# Mutating a minibinder against an Alkalicoccobacillus tetratricopeptide repeat protein

Target, a tetratricopeptide repeat protein from Alkalicoccobacillus: MFREAITHLDHGEYKKAQTLLLTLVKEKPNEAELQFYLASTYDGLGQETEAIPHYQQAIELGLTGVNYEKAYVQLGSSLRCIGKYAEAEKIFHSGLKEFPKNAALSVFLAITEYNLGYTRQSTQRLLTVLMEEPTNEWLQTYKKALTFYAAHLDETWTDTSDT

Starting binder: SAAEIRAHRRELRRLDRQIDATKRALAQTRAALAAGGDPEPLERRKQALARRFRRLFYADARVHLLLNAAEKEFLRETGGEGGERELERIRQE

Modelled complex:
Amino acid sequence: MFREAITHLDHGEYKKAQTLLLTLVKEKPNEAELQFYLASTYDGLGQETEAIPHYQQAIELGLTGVNYEKAYVQLGSSLRCIGKYAEAEKIFHSGLKEFPKNAALSVFLAITEYNLGYTRQSTQRLLTVLMEEPTNEWLQTYKKALTFYAAHLDETWTDTSDT
Amino acid sequence: SAAEIRAHRRELRRLDRQIDATKRALAQTRAALAAGGDPEPLERRKQALARRFRRLFYADARVHLLLNAAEKEFLRETGGEGGERELERIRQE
Repeated sequence: MFREAITHLDHGEYKKAQTLLLTLVKEKPNEAELQFYLASTYDGLGQETEAIPHYQQAIELGLTGVNYEKAYVQLGSSLRCIGKYAEAEKIFHSGLKEFPKNAALSVFLAITEYNLGYTRQSTQRLLTVLMEEPTNEWLQTYKKALTFYAAHLDETWTDTSDT
Repeated sequence: SAAEIRAHRRELRRLDRQIDATKRALAQTRAALAAGGDPEPLERRKQALARRFRRLFYADARVHLLLNAAEKEFLRETGGEGGERELERIRQE
């Protein structure tokens, strides 16, 4: 069942993967990797609000490896996208304590600092990344997302109440 | 392998095209809202396009990680300056 769910995720079949992972999480609610992959299916379906608690649970349960690093980036980004900037800032700071060389966390944090009105901190952080980590592989991994958000710094994506 | 690297790079190019098309659709939807179009269907379309962006960005990040792993394995298997030159050749395609 688990390998089948991951195969569906790898093929972009998020609904099929989600169905299997919901069953697996019901059976094993304290498995960090299951929570992370379930969150990934909600993200893959564009359901950021539903993804957030599962990313949080995965981290609290002791997620490890590259998925742990991804979880900080993706949770913080999801929180920022729905306008929860203070919560996003906390997540990105926690991620940088664990992964101080992840330049994507640094750039997402800088954008969040801009949203919070911390313009000096935001500018300083971006200049530091530019000078110290300009070719960091995490920047390439999230380049398209970061490029898009650079043109849409003040927009939220899932808040329909304030259109 | 070189074949895996080429496959992942093709997938990234396909995702680039889909991301660009989604950007254009979002810009058109926003222009219609600004011009006073019917807000309920246009806001639903804006949300659908935002969900499409999330799917595309997730897929793009996954393929980049797969490509990085494939490139590291290629260099380990081929070794030396020959492997690095061949990888750079593939990247220029």

Nothing was measured in the lab; every structure and outcome here was computed.

## Trial 1: A50F

A50F, in the binder's second helix, strengthened predicted binding and became the current lead. Ala50 had touched only the target's Trp157. Phe50 packed against Phe148, His152, Glu155 and Trp157, with a backbone hydrogen bond to Trp157. The ring probably filled space among the target's aromatics that a methyl group left empty.

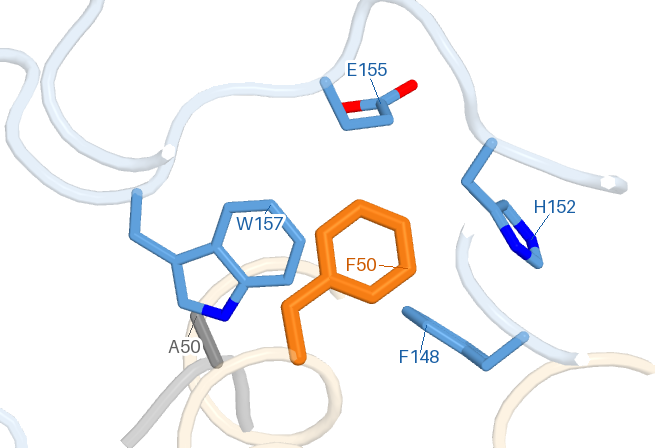
A50F (old side chain gray, new orange) beside the target's Phe148, His152, Glu155 and Trp157 (blue). In every panel, a dashed line is a polar contact in that particular model; the text counts only contacts that most of the models share.

## Trial 2: R30K/A59D

R30K/A59D was favored by the calculation, and both mutations were carried forward. In the first helix, Lys30 kept arginine's hydrogen bond to the target's His152. In the second, Ala59 had only grazed the target's Tyr14, whereas Asp59 packed against it and hydrogen-bonded to it. The binder's Tyr58 also gained packing, although Arg62 lost a salt bridge to the target's Asp10. Asp59 is a plausible contributor, but neither mutation was tested alone.

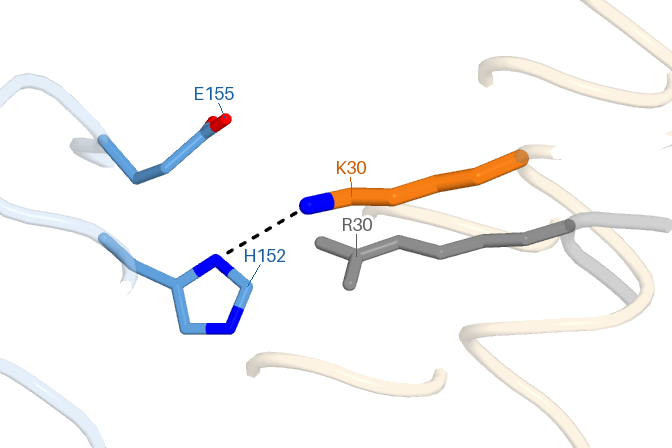
R30K beside the target's His152 and Glu155.

## Trial 3: R55S

R55S was predicted to be tolerated, leaving the current lead in place. Arg55, in the second helix, had rested on the target's Leu45; serine instead hydrogen-bonded to the backbone of Gly44. The small polar contact apparently made up for the lost packing.

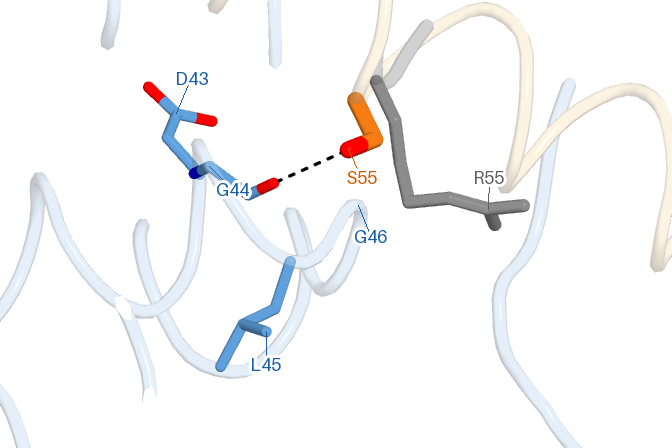
R55S beside the target's Asp43, Gly44, Leu45 and Gly46.

## Trial 4: K72R

K72R made no clear difference to predicted binding and was not kept. Both side chains, late in the second helix, formed a salt bridge with the target's Glu137, so either positive group seemed adequate.

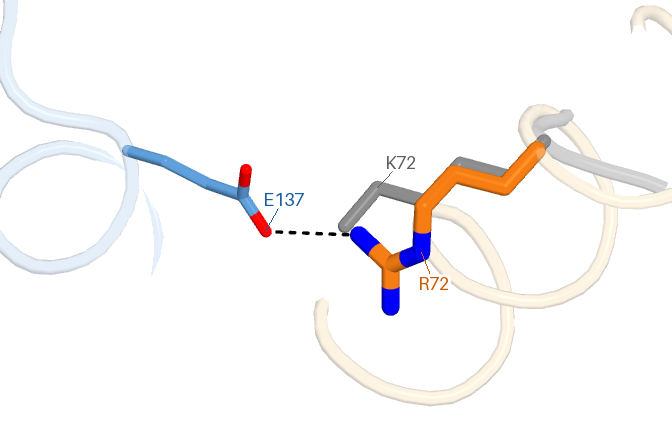
K72R beside the target's Glu137.

## Trial 5: D60N/R62K

Predicted binding was weaker with D60N/R62K, and the pair was dropped. Asn60 still lay against the target's Lys144 but had no negative charge to complement it. Arg62 had hydrogen-bonded to the target's Asp10 backbone and Tyr14; Lys62 reached the Leu9 and Asp10 backbones but let go of Tyr14. Either second-helix change could have been responsible.

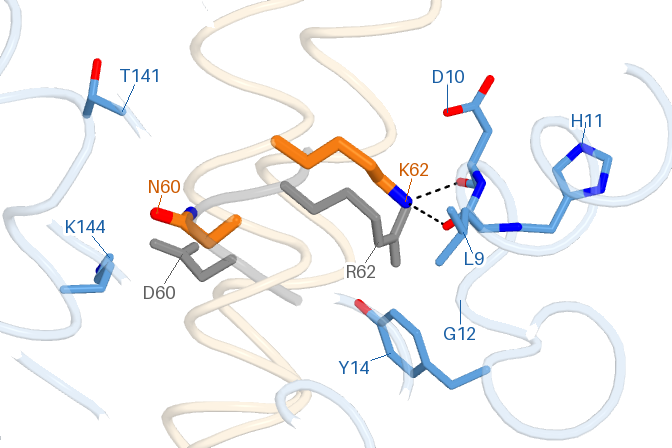
R62K and D60N with target residues including Leu9, Asp10, Tyr14 and Lys144.

## Trial 6: R51Q

The calculation was indifferent to R51Q, so the current lead stood. Arg51 had only brushed the target's Trp157 and Thr158, while glutamine hydrogen-bonded to the Thr158 backbone. That extra bond to a loop brought no evident gain.

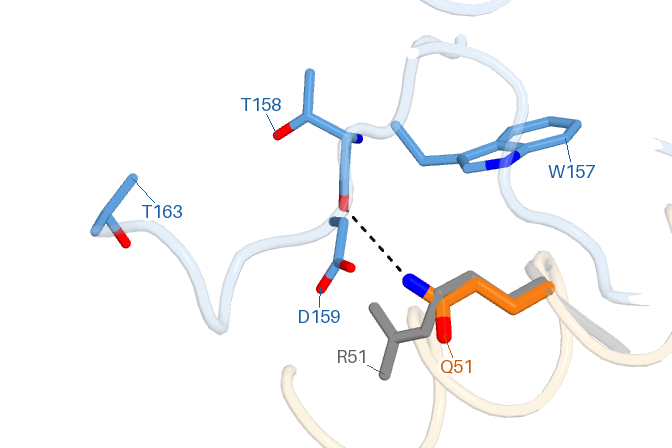
R51Q near the target's Trp157 and Thr158.

## Trial 7: K46N/L66Y/N68K/K72H

K46N/L66Y/N68K/K72H was predicted to be very damaging and was discarded. Position 46 had little contact to lose, and Tyr66 added a hydrogen bond to the target's Asp10, on which leucine had only packed. However, Lys68 lost asparagine's hydrogen bond to the target's Glu137, and the mostly uncharged His72 lost the salt bridge to it. Loosening that end of the second helix may explain the drop, though the binder's Tyr58 and Arg62 also lost contact with the target's Tyr14.

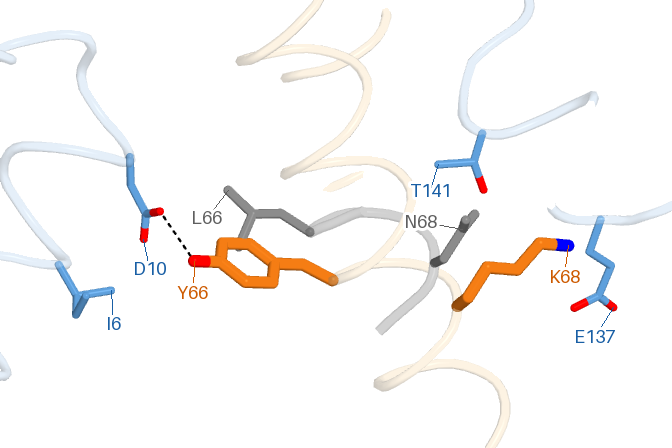
N68K and L66Y with the target's Ile6, Asp10, Glu137 and Thr141.

## Trial 8: F50L/F53N/R55Y/N68E

F50L/F53N/R55Y/N68E sharply diminished predicted binding and was not adopted. Leu50 kept the target's Phe148 and Trp157 but lost Glu155, and polar Asn53 hardly reached Phe148, where phenylalanine had packed. Tyr55 rested on the target's Gly44 instead of Leu45, while Glu68 put a negative charge beside Glu137. Thinner aromatic packing and charge repulsion were both likely costs.

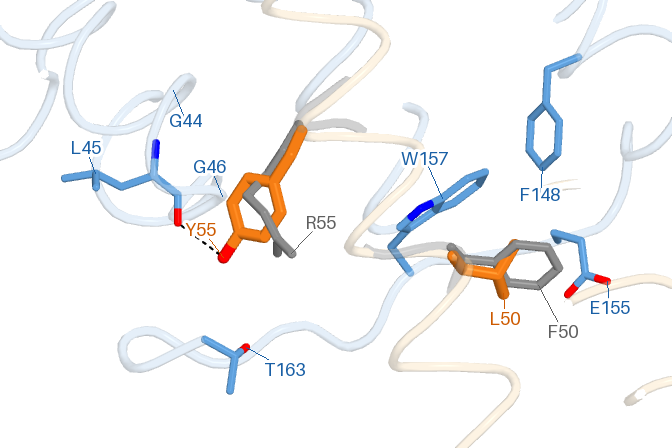
F50L and R55Y with target residues including Gly44, Leu45, Phe148 and Trp157.

## Trial 9: L66Q

L66Q left predicted binding about the same and was set aside. Leucine's packing on the target's Asp10 gave way to a hydrogen bond with that residue's backbone, suggesting that this second-helix position did not need to be hydrophobic.

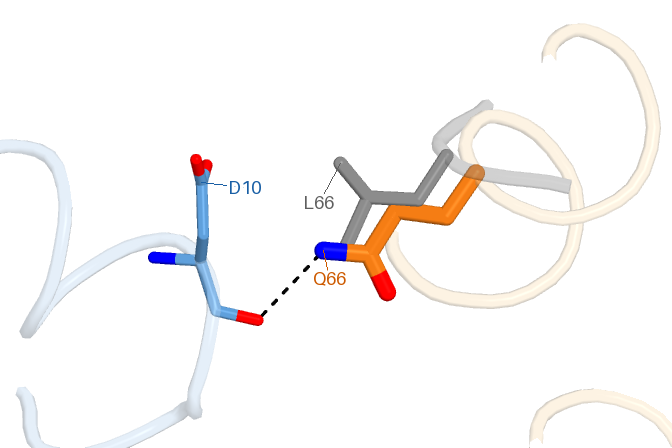
L66Q beside the target's Asp10.

## Trial 10: Q18E/F53L/R54H/L66Q

Q18E/F53L/R54H/L66Q was expected to hurt, and the current lead stayed. Position 18, in the first helix, had no stable target contact either way. Leu53 still packed on the target's Phe148, and L66Q had been neutral alone. His54 gave up arginine's salt bridges to the target's Asp43 and Glu48, settling against Ser77, Cys81 and Trp157 and hydrogen-bonding to Ser78 and Tyr149. That rearrangement or the missing ring at 53 may have mattered, as may packing lost by the binder's Arg55 and Tyr58.

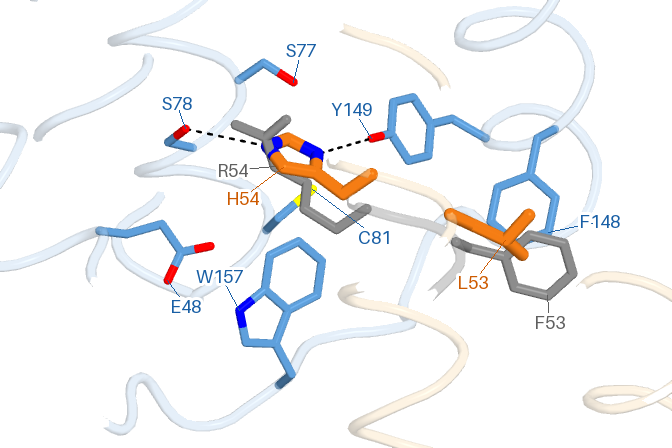
R54H and F53L with target residues including Glu48, Cys81, Phe148 and Tyr149.

## Trial 11: D16S/K30M/F53P/K72R

The calculation strongly disfavored D16S/K30M/F53P/K72R, so it went no further. In the first helix, Ser16 lost the salt bridge to the target's Lys144, and Met30 touched His152 without lysine's hydrogen bond. Pro53 still met the target's Phe148, but proline lacks a backbone NH and could have strained the second helix. Arg72 kept its salt bridge and had been neutral alone, pointing to the other mutations.

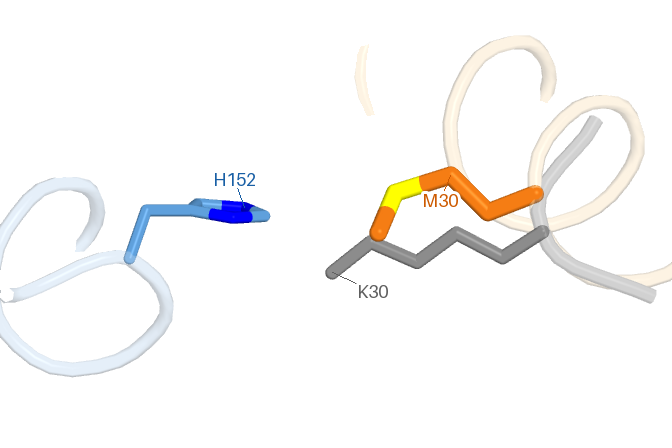
K30M beside the target's His152.

## Trial 12: R51Q/R54Q/R55S/L65M

R51Q/R54Q/R55S/L65M was predicted to boost binding and became the current lead. Gln51 packed on the target's Gly46, and Ser55 again hydrogen-bonded to the Gly44 backbone. Gln54 gave up arginine's salt bridges but stayed against the target's Glu48 and hydrogen-bonded to Tyr149. Flexible Met65 kept leucine's contacts with the target's Lys70, Trp138 and Thr141 and also reached Tyr142. The binder's Lys30 gained a salt bridge to the target's Glu155.

Since R51Q and R55S had each been neutral, the gain may have come from Gln54, Met65 or the combination. Evidently the salt bridges at 54 were dispensable here.

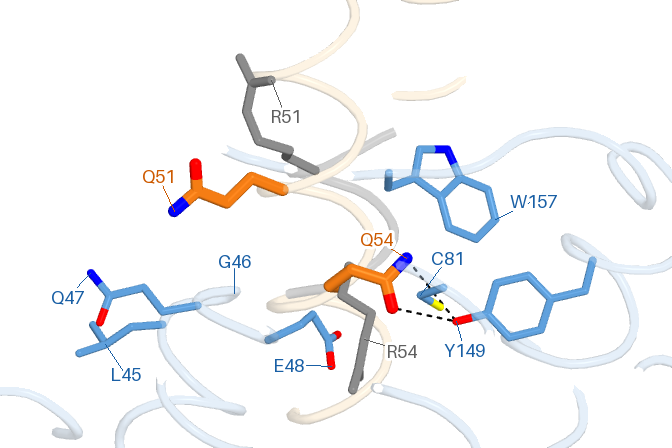
R54Q and R51Q with target residues including Gly46, Glu48 and Tyr149.

## Trial 13: Q51R/M65V

Q51R/M65V weakened predicted binding and was rejected. Arg51 only skimmed the target's Gly46. Short, branched Val65 scarcely reached Thr141 and lost methionine's packing on the target's Lys70, Trp138 and Tyr142. With arginine and glutamine previously interchangeable at 51, valine was the likelier cause.

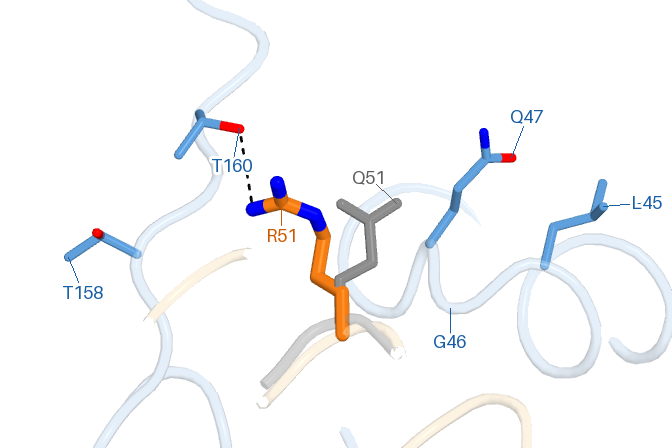
Q51R near the target's Leu45, Gly46, Gln47 and Thr158.

## Trial 14: R62E

R62E alone was predicted to be severely damaging and was not retained. Arg62 had packed on the target's Tyr14 and hydrogen-bonded to it and to the Asp10 backbone. The variant could not be placed reliably on the target, so its contacts are unknown. A carboxylate cannot donate hydrogen bonds as arginine does, and was plausibly repelled by the target's Asp10.

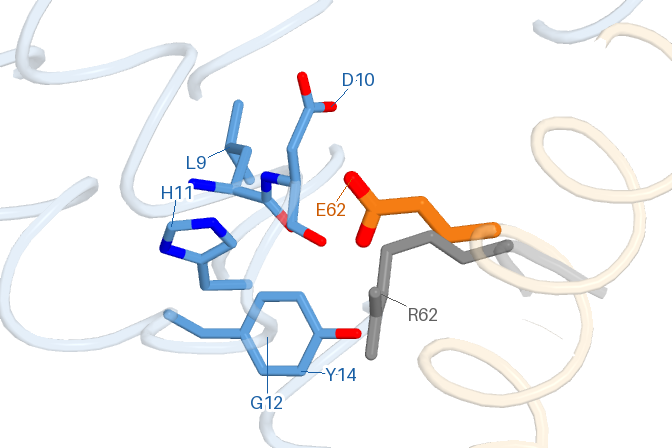
R62E, laid onto the earlier design's pose, near the target's Leu9, Asp10 and Tyr14.

## Trial 15: Y58S/D60R

Y58S/D60R was predicted to be tolerated, and the current lead was unchanged. Tyr58 had spanned the target's Tyr14, Ser40, Asp43, Gly44 and Gln74; serine touched only Asp43. Arg60 still packed on the target's Lys144, but the salt bridges from binder positions 60 and 16 disappeared. Some new packing appeared elsewhere, yet the contacts do not really explain why these losses cost so little.

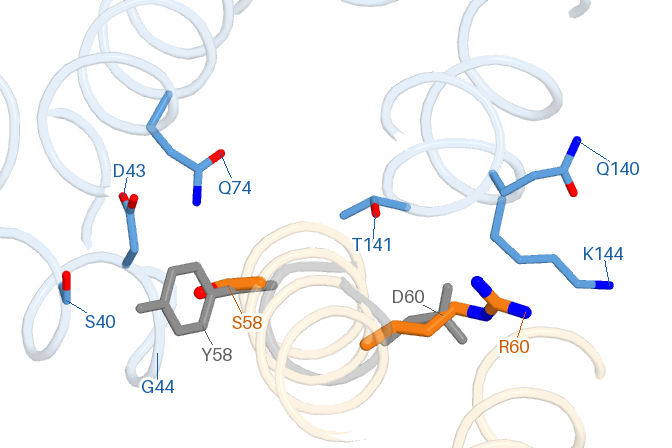
Y58S and D60R with target residues including Ser40, Asp43, Gln74 and Lys144.

## Trial 16: I19F/Q51N/Y58D/R62H

Predicted binding was much weaker with I19F/Q51N/Y58D/R62H, and none of it was kept. Phe19, in the first helix, packed on the target's Lys144 as isoleucine had, while the shorter Asn51 lost Gly46. His62 hydrogen-bonded to the target's Asp10 but lost Tyr14. Asp58 hydrogen-bonded to the target's Gln74 but brought a like charge close to Asp43. Since serine had been accepted at 58, that repulsion is a better suspect than the missing ring, though it was not isolated.

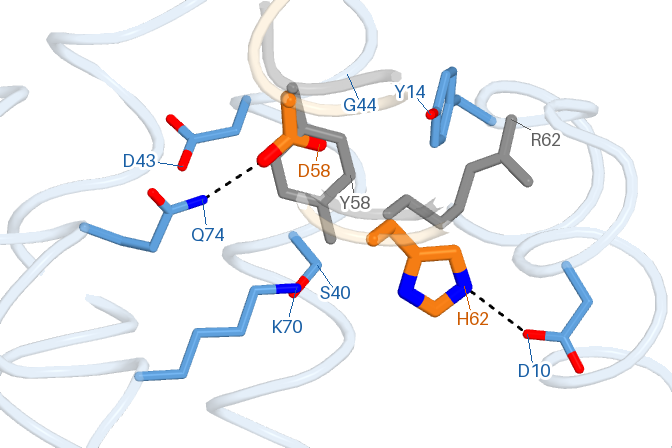
Y58D and R62H with target residues including Asp10, Tyr14, Asp43 and Gln74.

## Trial 17: R62N

R62N was neutral in the calculation and did not replace the current lead. Asn62 traded arginine's contacts with the target's Asp10 and Tyr14 for a hydrogen bond to the Leu9 backbone. Neither positive charge nor Tyr14 contact was therefore essential at 62, which suggests that glutamate's negative charge had been the problem.

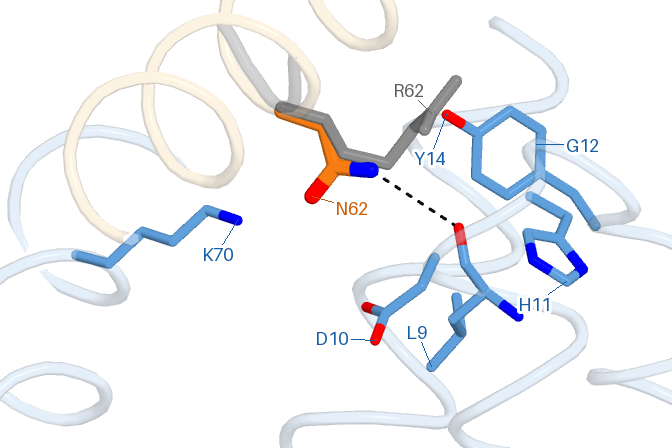
R62N near the target's Leu9, Asp10 and Tyr14.

## The best design and what the target wants

The best design came from trial 12 and carried R30K/A50F/R51Q/R54Q/R55S/A59D/L65M. Its predicted binding was far stronger than the start's, and its interface was modelled with confidence.

Final binder: SAAEIRAHRRELRRLDRQIDATKRALAQTKAALAAGGDPEPLERRKQALFQRFQSLFYDDARVHMLLNAAEKEFLRETGGEGGERELERIRQE

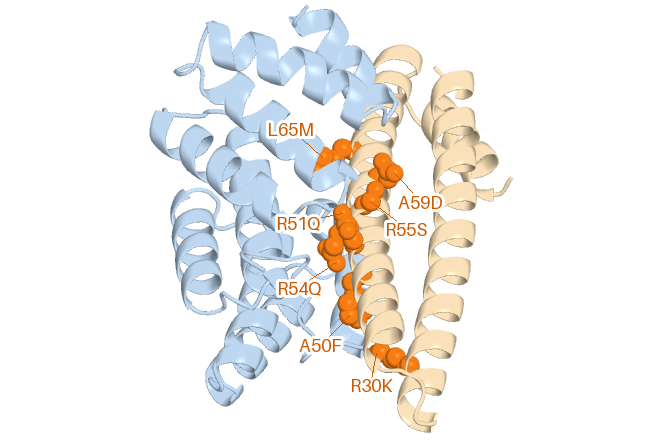
The final complex, with the target pale blue, the binder pale orange and side chains that differ from the start as orange spheres.

The predictions favor hydrophobic cover around the target's Phe148 and Trp157. Phe50 was the only gain traced to a single mutation, and the binder's Leu26, Phe53 and Phe57 also packed on Phe148. They also appear to favor a long nonpolar side chain at 65, such as methionine, reaching the target's Trp138 and Tyr142.

Around that packing, the favored design had Asp59 and Arg62 at the target's Tyr14, Gln54 at Tyr149, Lys30 at His152 and Glu155, and Asn68 and Lys72 at Glu137. Arginine served equally at 72, and asparagine at 62. Binder positions 51, 55 and 66 accepted neutral polar residues, while Tyr58 and the salt bridges to the target's Lys144 mattered less than their contacts implied.

The clearest thing to avoid is glutamate at 62, near the target's Asp10. On evidence from combined mutations only, the predictions also argue against acids at 58 and 68 (facing the target's Asp43 and Glu137), valine at 65, loss of the ring at 53, and giving up the binder's hold on Glu137.